Researcher: An isoleucine flanked by two arginines marks one strand of our target, a DUF2541 family protein from Pantoea.

The target sequence is: MLKKIILITSLIGLSAPAFAATQCGPFNLRTDKSGWFSVNGERAKTQKITFSKEKGDYANATVKLLVKNSKAPGMVDMELTNLEGKGLLRAQIVRTSQSQIRIRGLYDCEPAK

The starting minibinder, 64 residues long, is: SSSSLLSALKEIIAMTEGADEDQAIKIFRRELKKRLKKFPENEIEELATAFDYYLQFKGITIEQ

The two are predicted to dock like this:
């Protein structure tokens, strides 16, 4: 009885490896239990993750996101590049015309609490 | 007109150097008011939106 309860608790307590919450300038990046990204509480509309080493190694990965801007109109196109756990985020506003002013940001990333 | 709009945004951003967010917004509103007749309404709206992105993005590059 006790052995089976402990085993069930251990299995329930297991979590998949996850991307640690990360702050890149004004952008907080985190994942849900399924590994889907949110940026400042907005769930990404699309994501593409490429691992440069082993699959699931987020310390060596490129994450491309399209996400609704949380504080102003429009969409934000993002590329997070992690190399040996050091992250760099490139972010830009998706333009709807060629004449629209280009807005880009480049941020070093650090662990978030 | 796009080039002129970008120049206006860069001028206003330069005036906000060292200002906190509240002061930067006051500077922007003041400077936008001076320029209401220079630009059509859609360009004024683009300028205001771009400034909101500037405040959000911090350390941004602004280009054509």
């Amino acid at each position: 009885m006790l052995k089976k309860i402990i085993l069930i608790t251990s299995l329930i307590g297991l979590s998949a490896p996850a991307f640690a919450a990360t702050q890149c300038g004004p952008f907080n990046l985190r994942t849900d239990k399924s590994g889907w990204f949110s940026v400042n509480g907005e769930r990404a509309k699309t994501q593409k993750i490429t691992f440069s080493k082993e699959k699931g190694d987020y310390a060596n990965a490129t994450v491309k996101l399209l996400v609704k801007n949380s504080k102003a109109p429009g969409m934000v196109d993002m590329e997070l590049t992690n190399l040996e756990g050091k992250g760099l985020l490139r972010a830009q506003i998706v333009r709807t015309s060629q004449s629209q002013i280009r807005i880009r940001g480049l941020y070093d990333c650090e662990p978030a609490k | 007109s796009s080039s002129s709009l970008l120049s206006a945004l860069k001028e206003i951003i330069a005036m906000t150097e060292g200002a906190d967010e509240d002061q930067a917004i006051k500077i922007f509103r003041r400077e936008l008011k001076k320029r209401l007749k220079k630009f059509p309404e859609n360009e004024i709206e683009e300028l205001a939106t771009a400034f909101d992105y500037y405040l959000q993005f911090k350390g941004i590059t602004i280009e054509q």

Modeller: Every structure and change in binding here comes from prediction, not measurement. The starting binder has no reliable placement on the target.

Researcher: Is the binder mutant E46->Y/A50->F/K58->E predicted to strengthen or weaken binding?

Modeller: Predicted to weaken it. It puts two aromatic rings on the binder's third helix and reverses a charge in the following loop. Neither version docks convincingly, so contacts cannot explain the loss. The starting design remains the parent, the best so far, on which the next mutant is built.

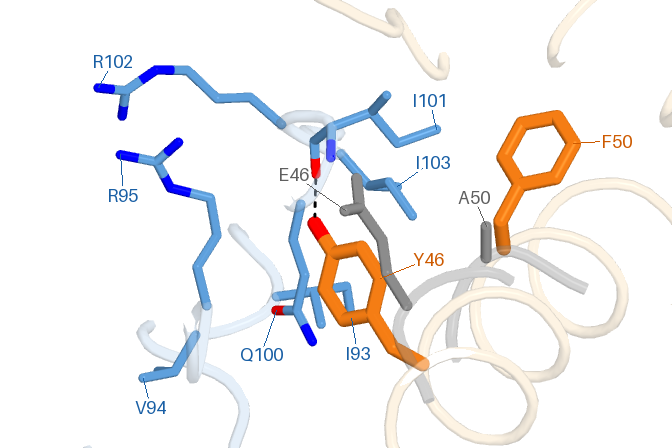
E46->Y/A50->F near target Q100, I101 and I103, with the old binder laid onto the new pose, old side chains gray, new ones orange and target residues blue. Dashes in these pictures mark polar contacts in a single prediction; the text goes by what most predictions agree on, which may be fewer bonds.

Researcher: Is I60->V expected to be harmful or helpful to the complex?

Modeller: Helpful, and it becomes the parent. The binder now has a credible pose, with loop residue V60 grazing target R104 and Y107. Valine keeps isoleucine's branched, nonpolar character with one carbon fewer, which may let the loop settle against the target.

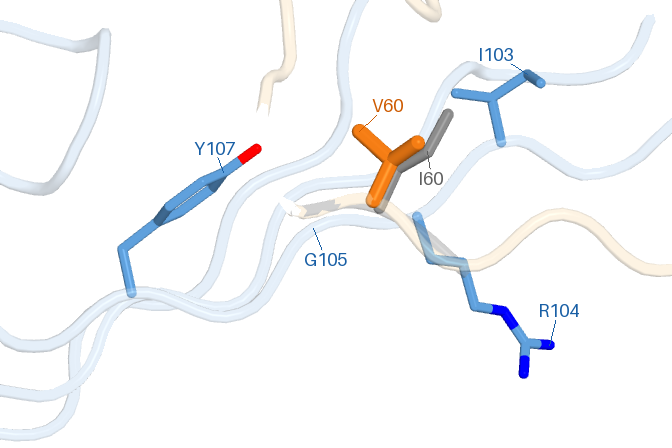
I60->V beside target I103, R104, G105 and Y107.

Researcher: True or false: with L5->P/K58->L/E63->G, predicted binding falls below the parent's.

Modeller: True, and the pose becomes uncertain. In the parent, binder L5 rests on target I101 and binder K58 brushes target Y107. Binder E63 pairs backbones with target R102 and forms a salt bridge to R104. Glycine removes that charge and proline may disturb the first helix, but their effects cannot be separated.

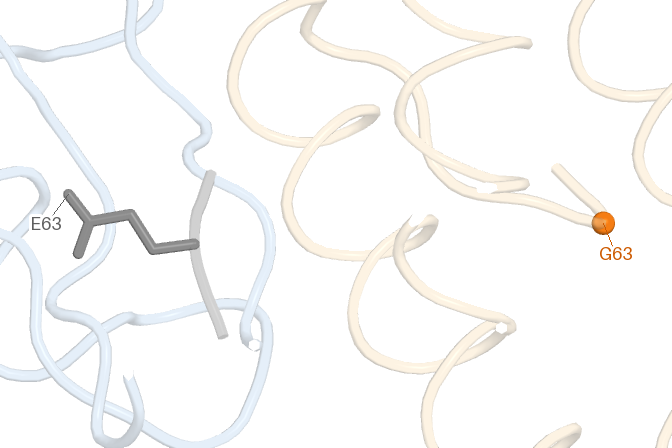
E63->G, with the old binder laid onto the new pose and no target residue near enough to draw.

Researcher: Does S3->E/E21->K/I62->F strengthen or weaken predicted binding?

Modeller: It strengthens it greatly in the prediction, and all three replacements carry forward. Binder positions 3 and 21 have no lasting target contact before or after. On the binder's strand, I62 lies against target I103, whereas F62 covers both I101 and I103. Burying more nonpolar surface is a plausible cause, though no mutant isolates it. Binder F57 also shifts from target V76 and A91 to P26, and binder S2 leaves target S99.

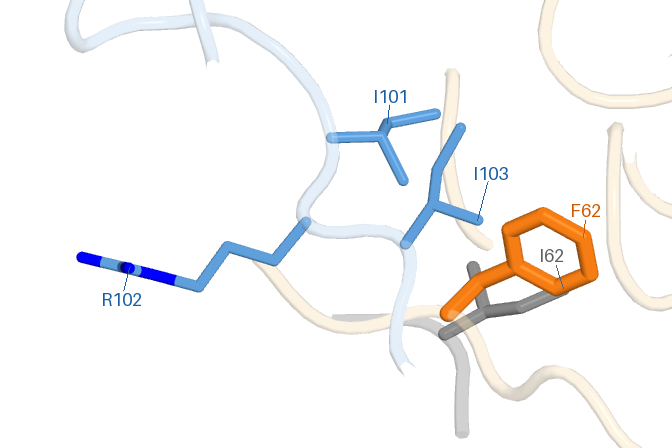
I62->F beside target I101, R102 and I103.

Researcher: Is D52->A harmful or helpful to the modelled complex?

Modeller: Helpful, so it stays. This third-helix position only skims target A72, as either aspartate or alanine, so contacts do not explain the gain. Alanine may favor the helix or spare a charge at the interface rim.

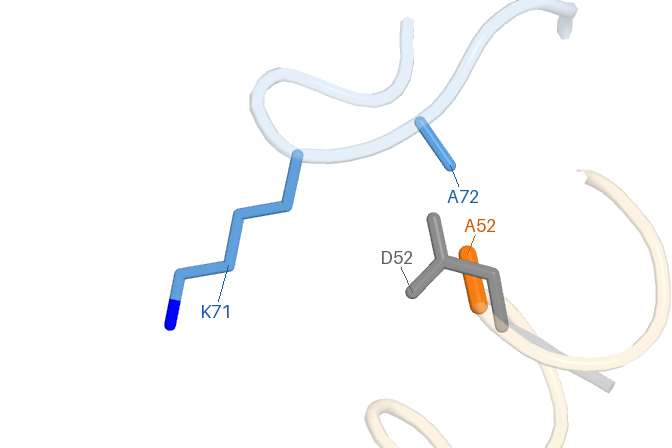
D52->A near target K71 and A72.

Researcher: True or false: L5->G/F57->Q/T61->S is expected to bind less well than the parent.

Modeller: True, far less well, with no dependable pose. The parent sets L5 against target I101 and F57 against target P26 and F27, while its T61 hydrogen-bonds to the backbone of target R104. Glycine and glutamine give up nonpolar surface, and serine favors strands less than threonine does. Any of these could contribute.

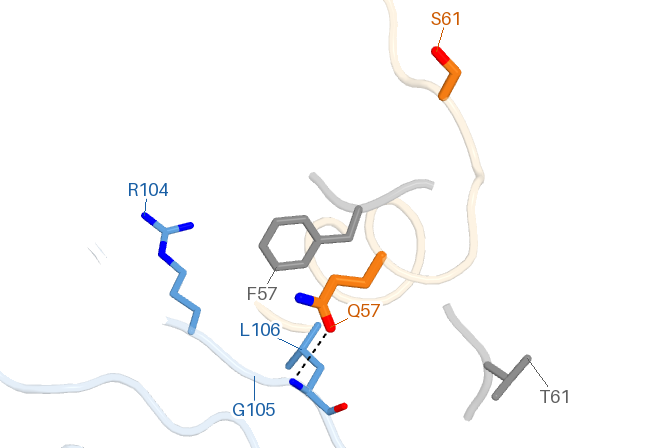
F57->Q/T61->S near target R104, G105 and L106, with the old binder laid onto the new pose.

Researcher: Is A50->L/Y53->G/K58->M predicted to strengthen or weaken binding?

Modeller: Predicted to weaken it sharply, leaving the placement unresolved. On the parent's third helix, Y53 nestles among target N69, A72, I93 and I103, hydrogen-bonding to N69 and the backbone of P73. Glycine can supply none of that side-chain chemistry. Still, the blame may be shared, since binder A50 sits just within reach of target I103, and the backbone of binder K58 bonds to target Y107.

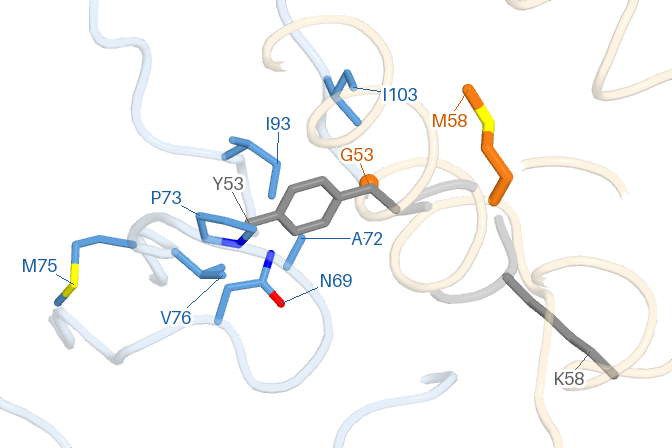
Y53->G/K58->M with target N69, A72, P73, I93 and I103.

Researcher: Should we expect Q56->A/F57->M to harm or help the complex?

Modeller: To harm it severely. Binder Q56, at the end of the third helix, hydrogen-bonds to target N69 and leans on K71. Alanine loses the bond and only grazes target P26 and K71. Binder M57 still meets target P26 and F27, though a flexible chain may fit those rings less well than phenylalanine does.

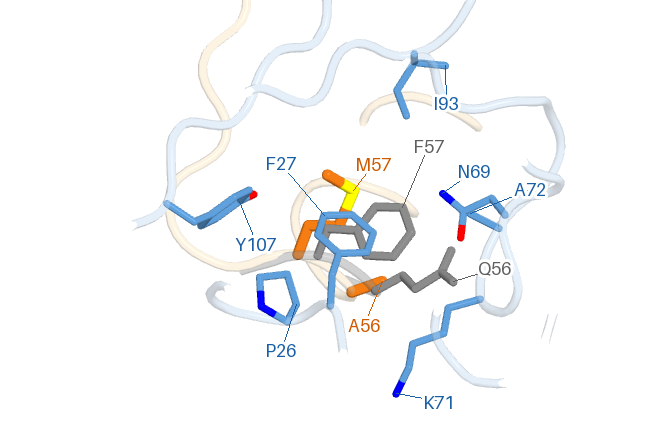
Q56->A/F57->M with target P26, F27, N69 and K71.

Researcher: True or false: Q56->A alone lowers predicted binding.

Modeller: True, though by less than the pair. Binder A56 keeps contact with target K71, but both it and binder Y53 lose their hydrogen bonds to target N69, which binder F57 now touches. Glutamine's amide probably supports a small polar network. The milder loss also suggests that F57->M adds its own cost in the pair.

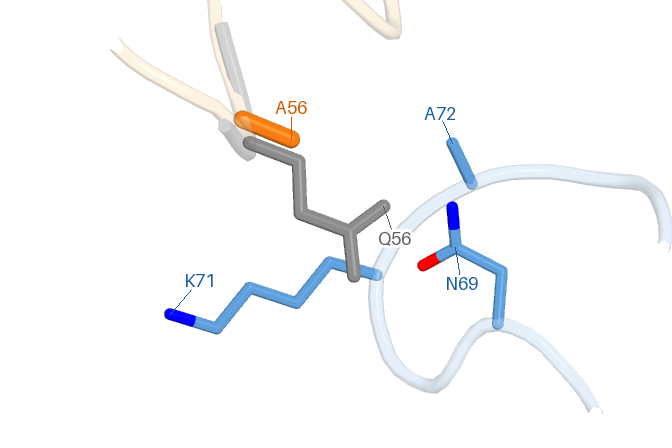
Q56->A beside target N69, K71 and A72.

Researcher: Does L47->I/F57->M strengthen or weaken computed binding?

Modeller: Computed binding is much weaker, and no trustworthy pose remains. The parent's L47, on the third helix, has no regular target partner, while its F57 lies against target P26 and F27. Losing the aromatic ring is again a suspect, although isoleucine could also unsettle the helix.

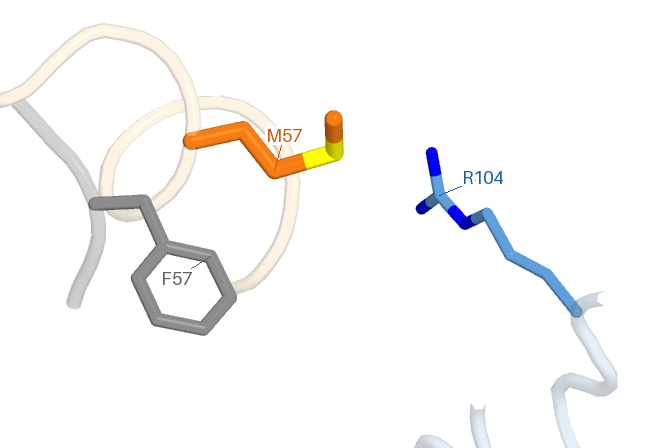
F57->M near target R104, with the old binder laid onto the new pose.

Researcher: Is K58->N/F62->L/E63->Q predicted to be harmful or helpful?

Modeller: Very harmful. Binder position 58 loses its backbone bond to target Y107, and binder L62 reaches target I103 but not I101. Binder Q63 keeps the backbone pairing with target R102, but its neutral amide offers R104 a hydrogen bond in place of a salt bridge. Among other shifts, binder Y53 loses its bond to target N69. New contacts, including binder L9 with target I101 and binder F57 with target Y107, apparently do not compensate.

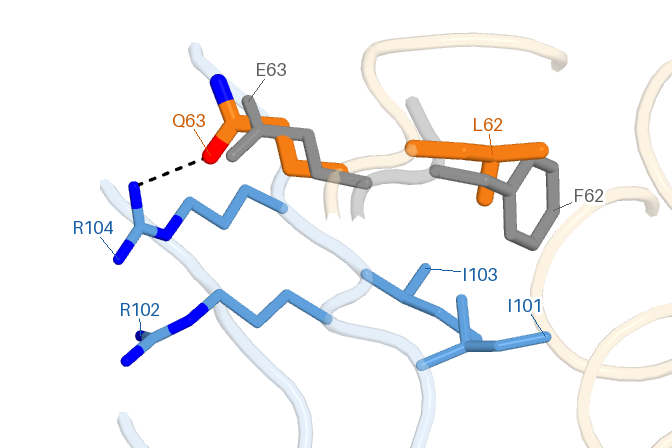
F62->L/E63->Q along target I101, R102, I103 and R104.

Researcher: True or false: with A50->L alone, the binder is expected to fall short of the parent.

Modeller: True, by a wide margin. Alanine just brushes target I103, whereas leucine presses on I101 and I103, and binder F57 gains contact with target N69. Added contacts do not explain a loss. My inference is that space is tight here and extra bulk strains the fit. This replacement could also account for much of the loss with A50->L/Y53->G/K58->M.

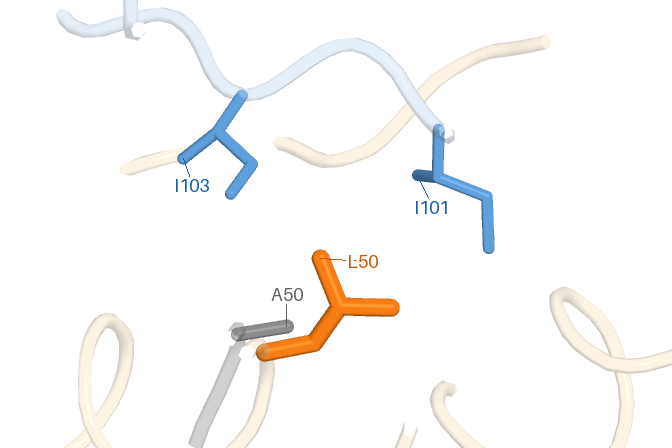
A50->L beside target I101 and I103.

Researcher: Is L6->V/A50->Y predicted to strengthen or weaken binding?

Modeller: Predicted to weaken it greatly. Binder position 6, on the first helix, keeps touching target I101. Binder Y50 meets target I101 and I103 and bonds to the I101 backbone. However, binder E46 loses its own bond to that backbone and its contact with target Q100, and binder L5 leaves I101. Binder F57 gains target A91, I93 and I103. The large tyrosine may be displacing its neighbors, though valine's share is unknown.

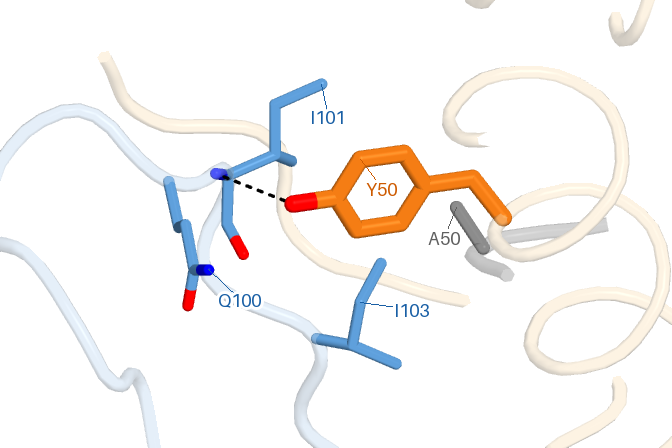
A50->Y beside target Q100, I101 and I103.

Researcher: Is Q23->E/A48->K harmful or helpful in the prediction?

Modeller: Helpful, and both join the parent. These positions, on the binder's second and third helices, make no persistent target contact in either version, so the interface offers no explanation. The new charges might stabilize the binder's own fold.

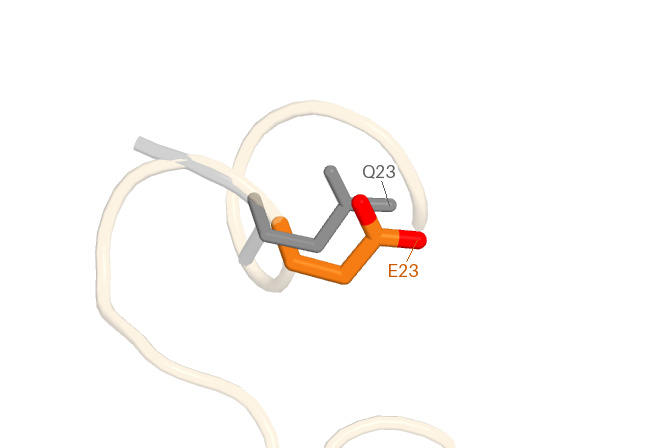
Q23->E, with no target residue near enough to draw.

Researcher: True or false: L5->V/Q56->A is modelled to bind less well than this parent.

Modeller: True. Binder V5 still touches target I101, and binder A56 still touches target K71, now joined by binder F57. But the hydrogen bonds from binder positions 53 and 56 to target N69 disappear, as with Q56->A alone, which makes that replacement the likelier cause. Binder V60 also slips off target I103.

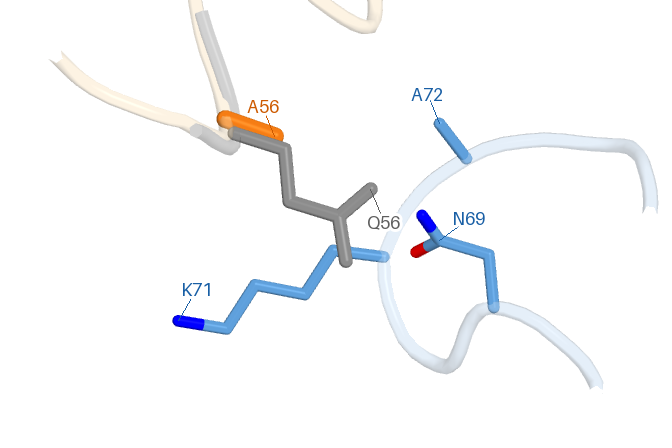
Q56->A with target N69, K71 and A72.

Researcher: Is T16->V/Q56->A/F57->M expected to strengthen or weaken binding?

Modeller: Expected to weaken it greatly. Binder position 16, on the first helix, has no stable target contact either way. Binder A56 again lacks the bond to target N69, binder M57 stays on target P26 and F27, and binder Y53 stops packing against target P73. This resembles Q56->A/F57->M, so T16->V need not be responsible.

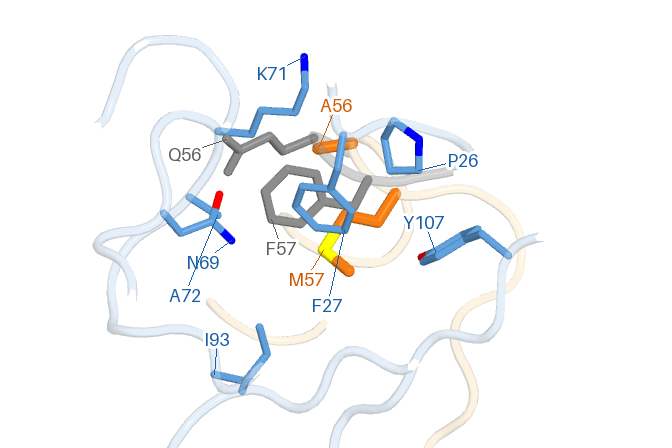
Q56->A/F57->M near target P26, F27, N69 and K71.

Researcher: Which design comes out best overall?

Modeller: The one carrying S3->E/E21->K/Q23->E/A48->K/D52->A/I60->V/I62->F. It is predicted to bind far better than the start, with a confidently modelled interface.

Its sequence is: SSESLLSALKEIIAMTEGADKDEAIKIFRRELKKRLKKFPENEIEELKTAFAYYLQFKGVTFEQ

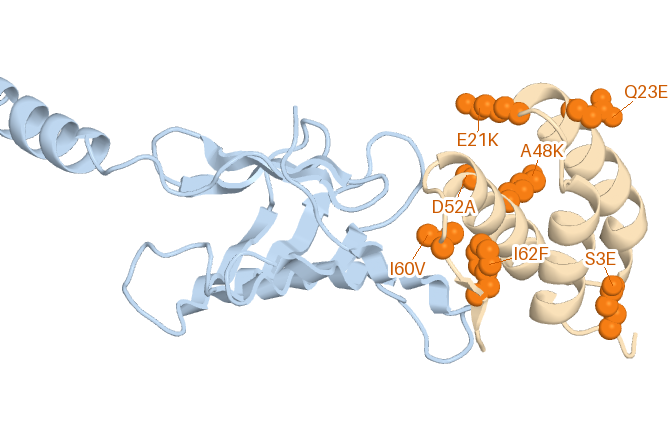
The whole final complex, target pale blue and binder pale orange, with side chains that differ from the start as orange spheres.

Researcher: What does this target want from a binder?

Modeller: The predictions favor a short binder strand whose T61 and E63 pair backbones with target R104 and R102, with the glutamate also answering R104's charge. Target I101 and I103 suit a nonpolar cover: binder F62 spans both, L5, L6 and L9 gather on I101, and V60 rests on I103. Binder E46 adds a hydrogen bond to the I101 backbone.

At the neighboring target loop, they favor binder Y53 for its ring and hydroxyl and Q56 for its amide, both bonding to target N69. In the binder's own loop, aromatic F57 suits target P26 and F27, while the K58 backbone bonds to target Y107. Alanine is preferred to aspartate at binder position 52.

The clearest things to avoid in the binder are leucine at 50 and alanine at 56, each unfavorable alone. Combined replacements also argue against aromatic bulk at 50, removing the rings at 53, 57 or 62, and losing the charge at 63.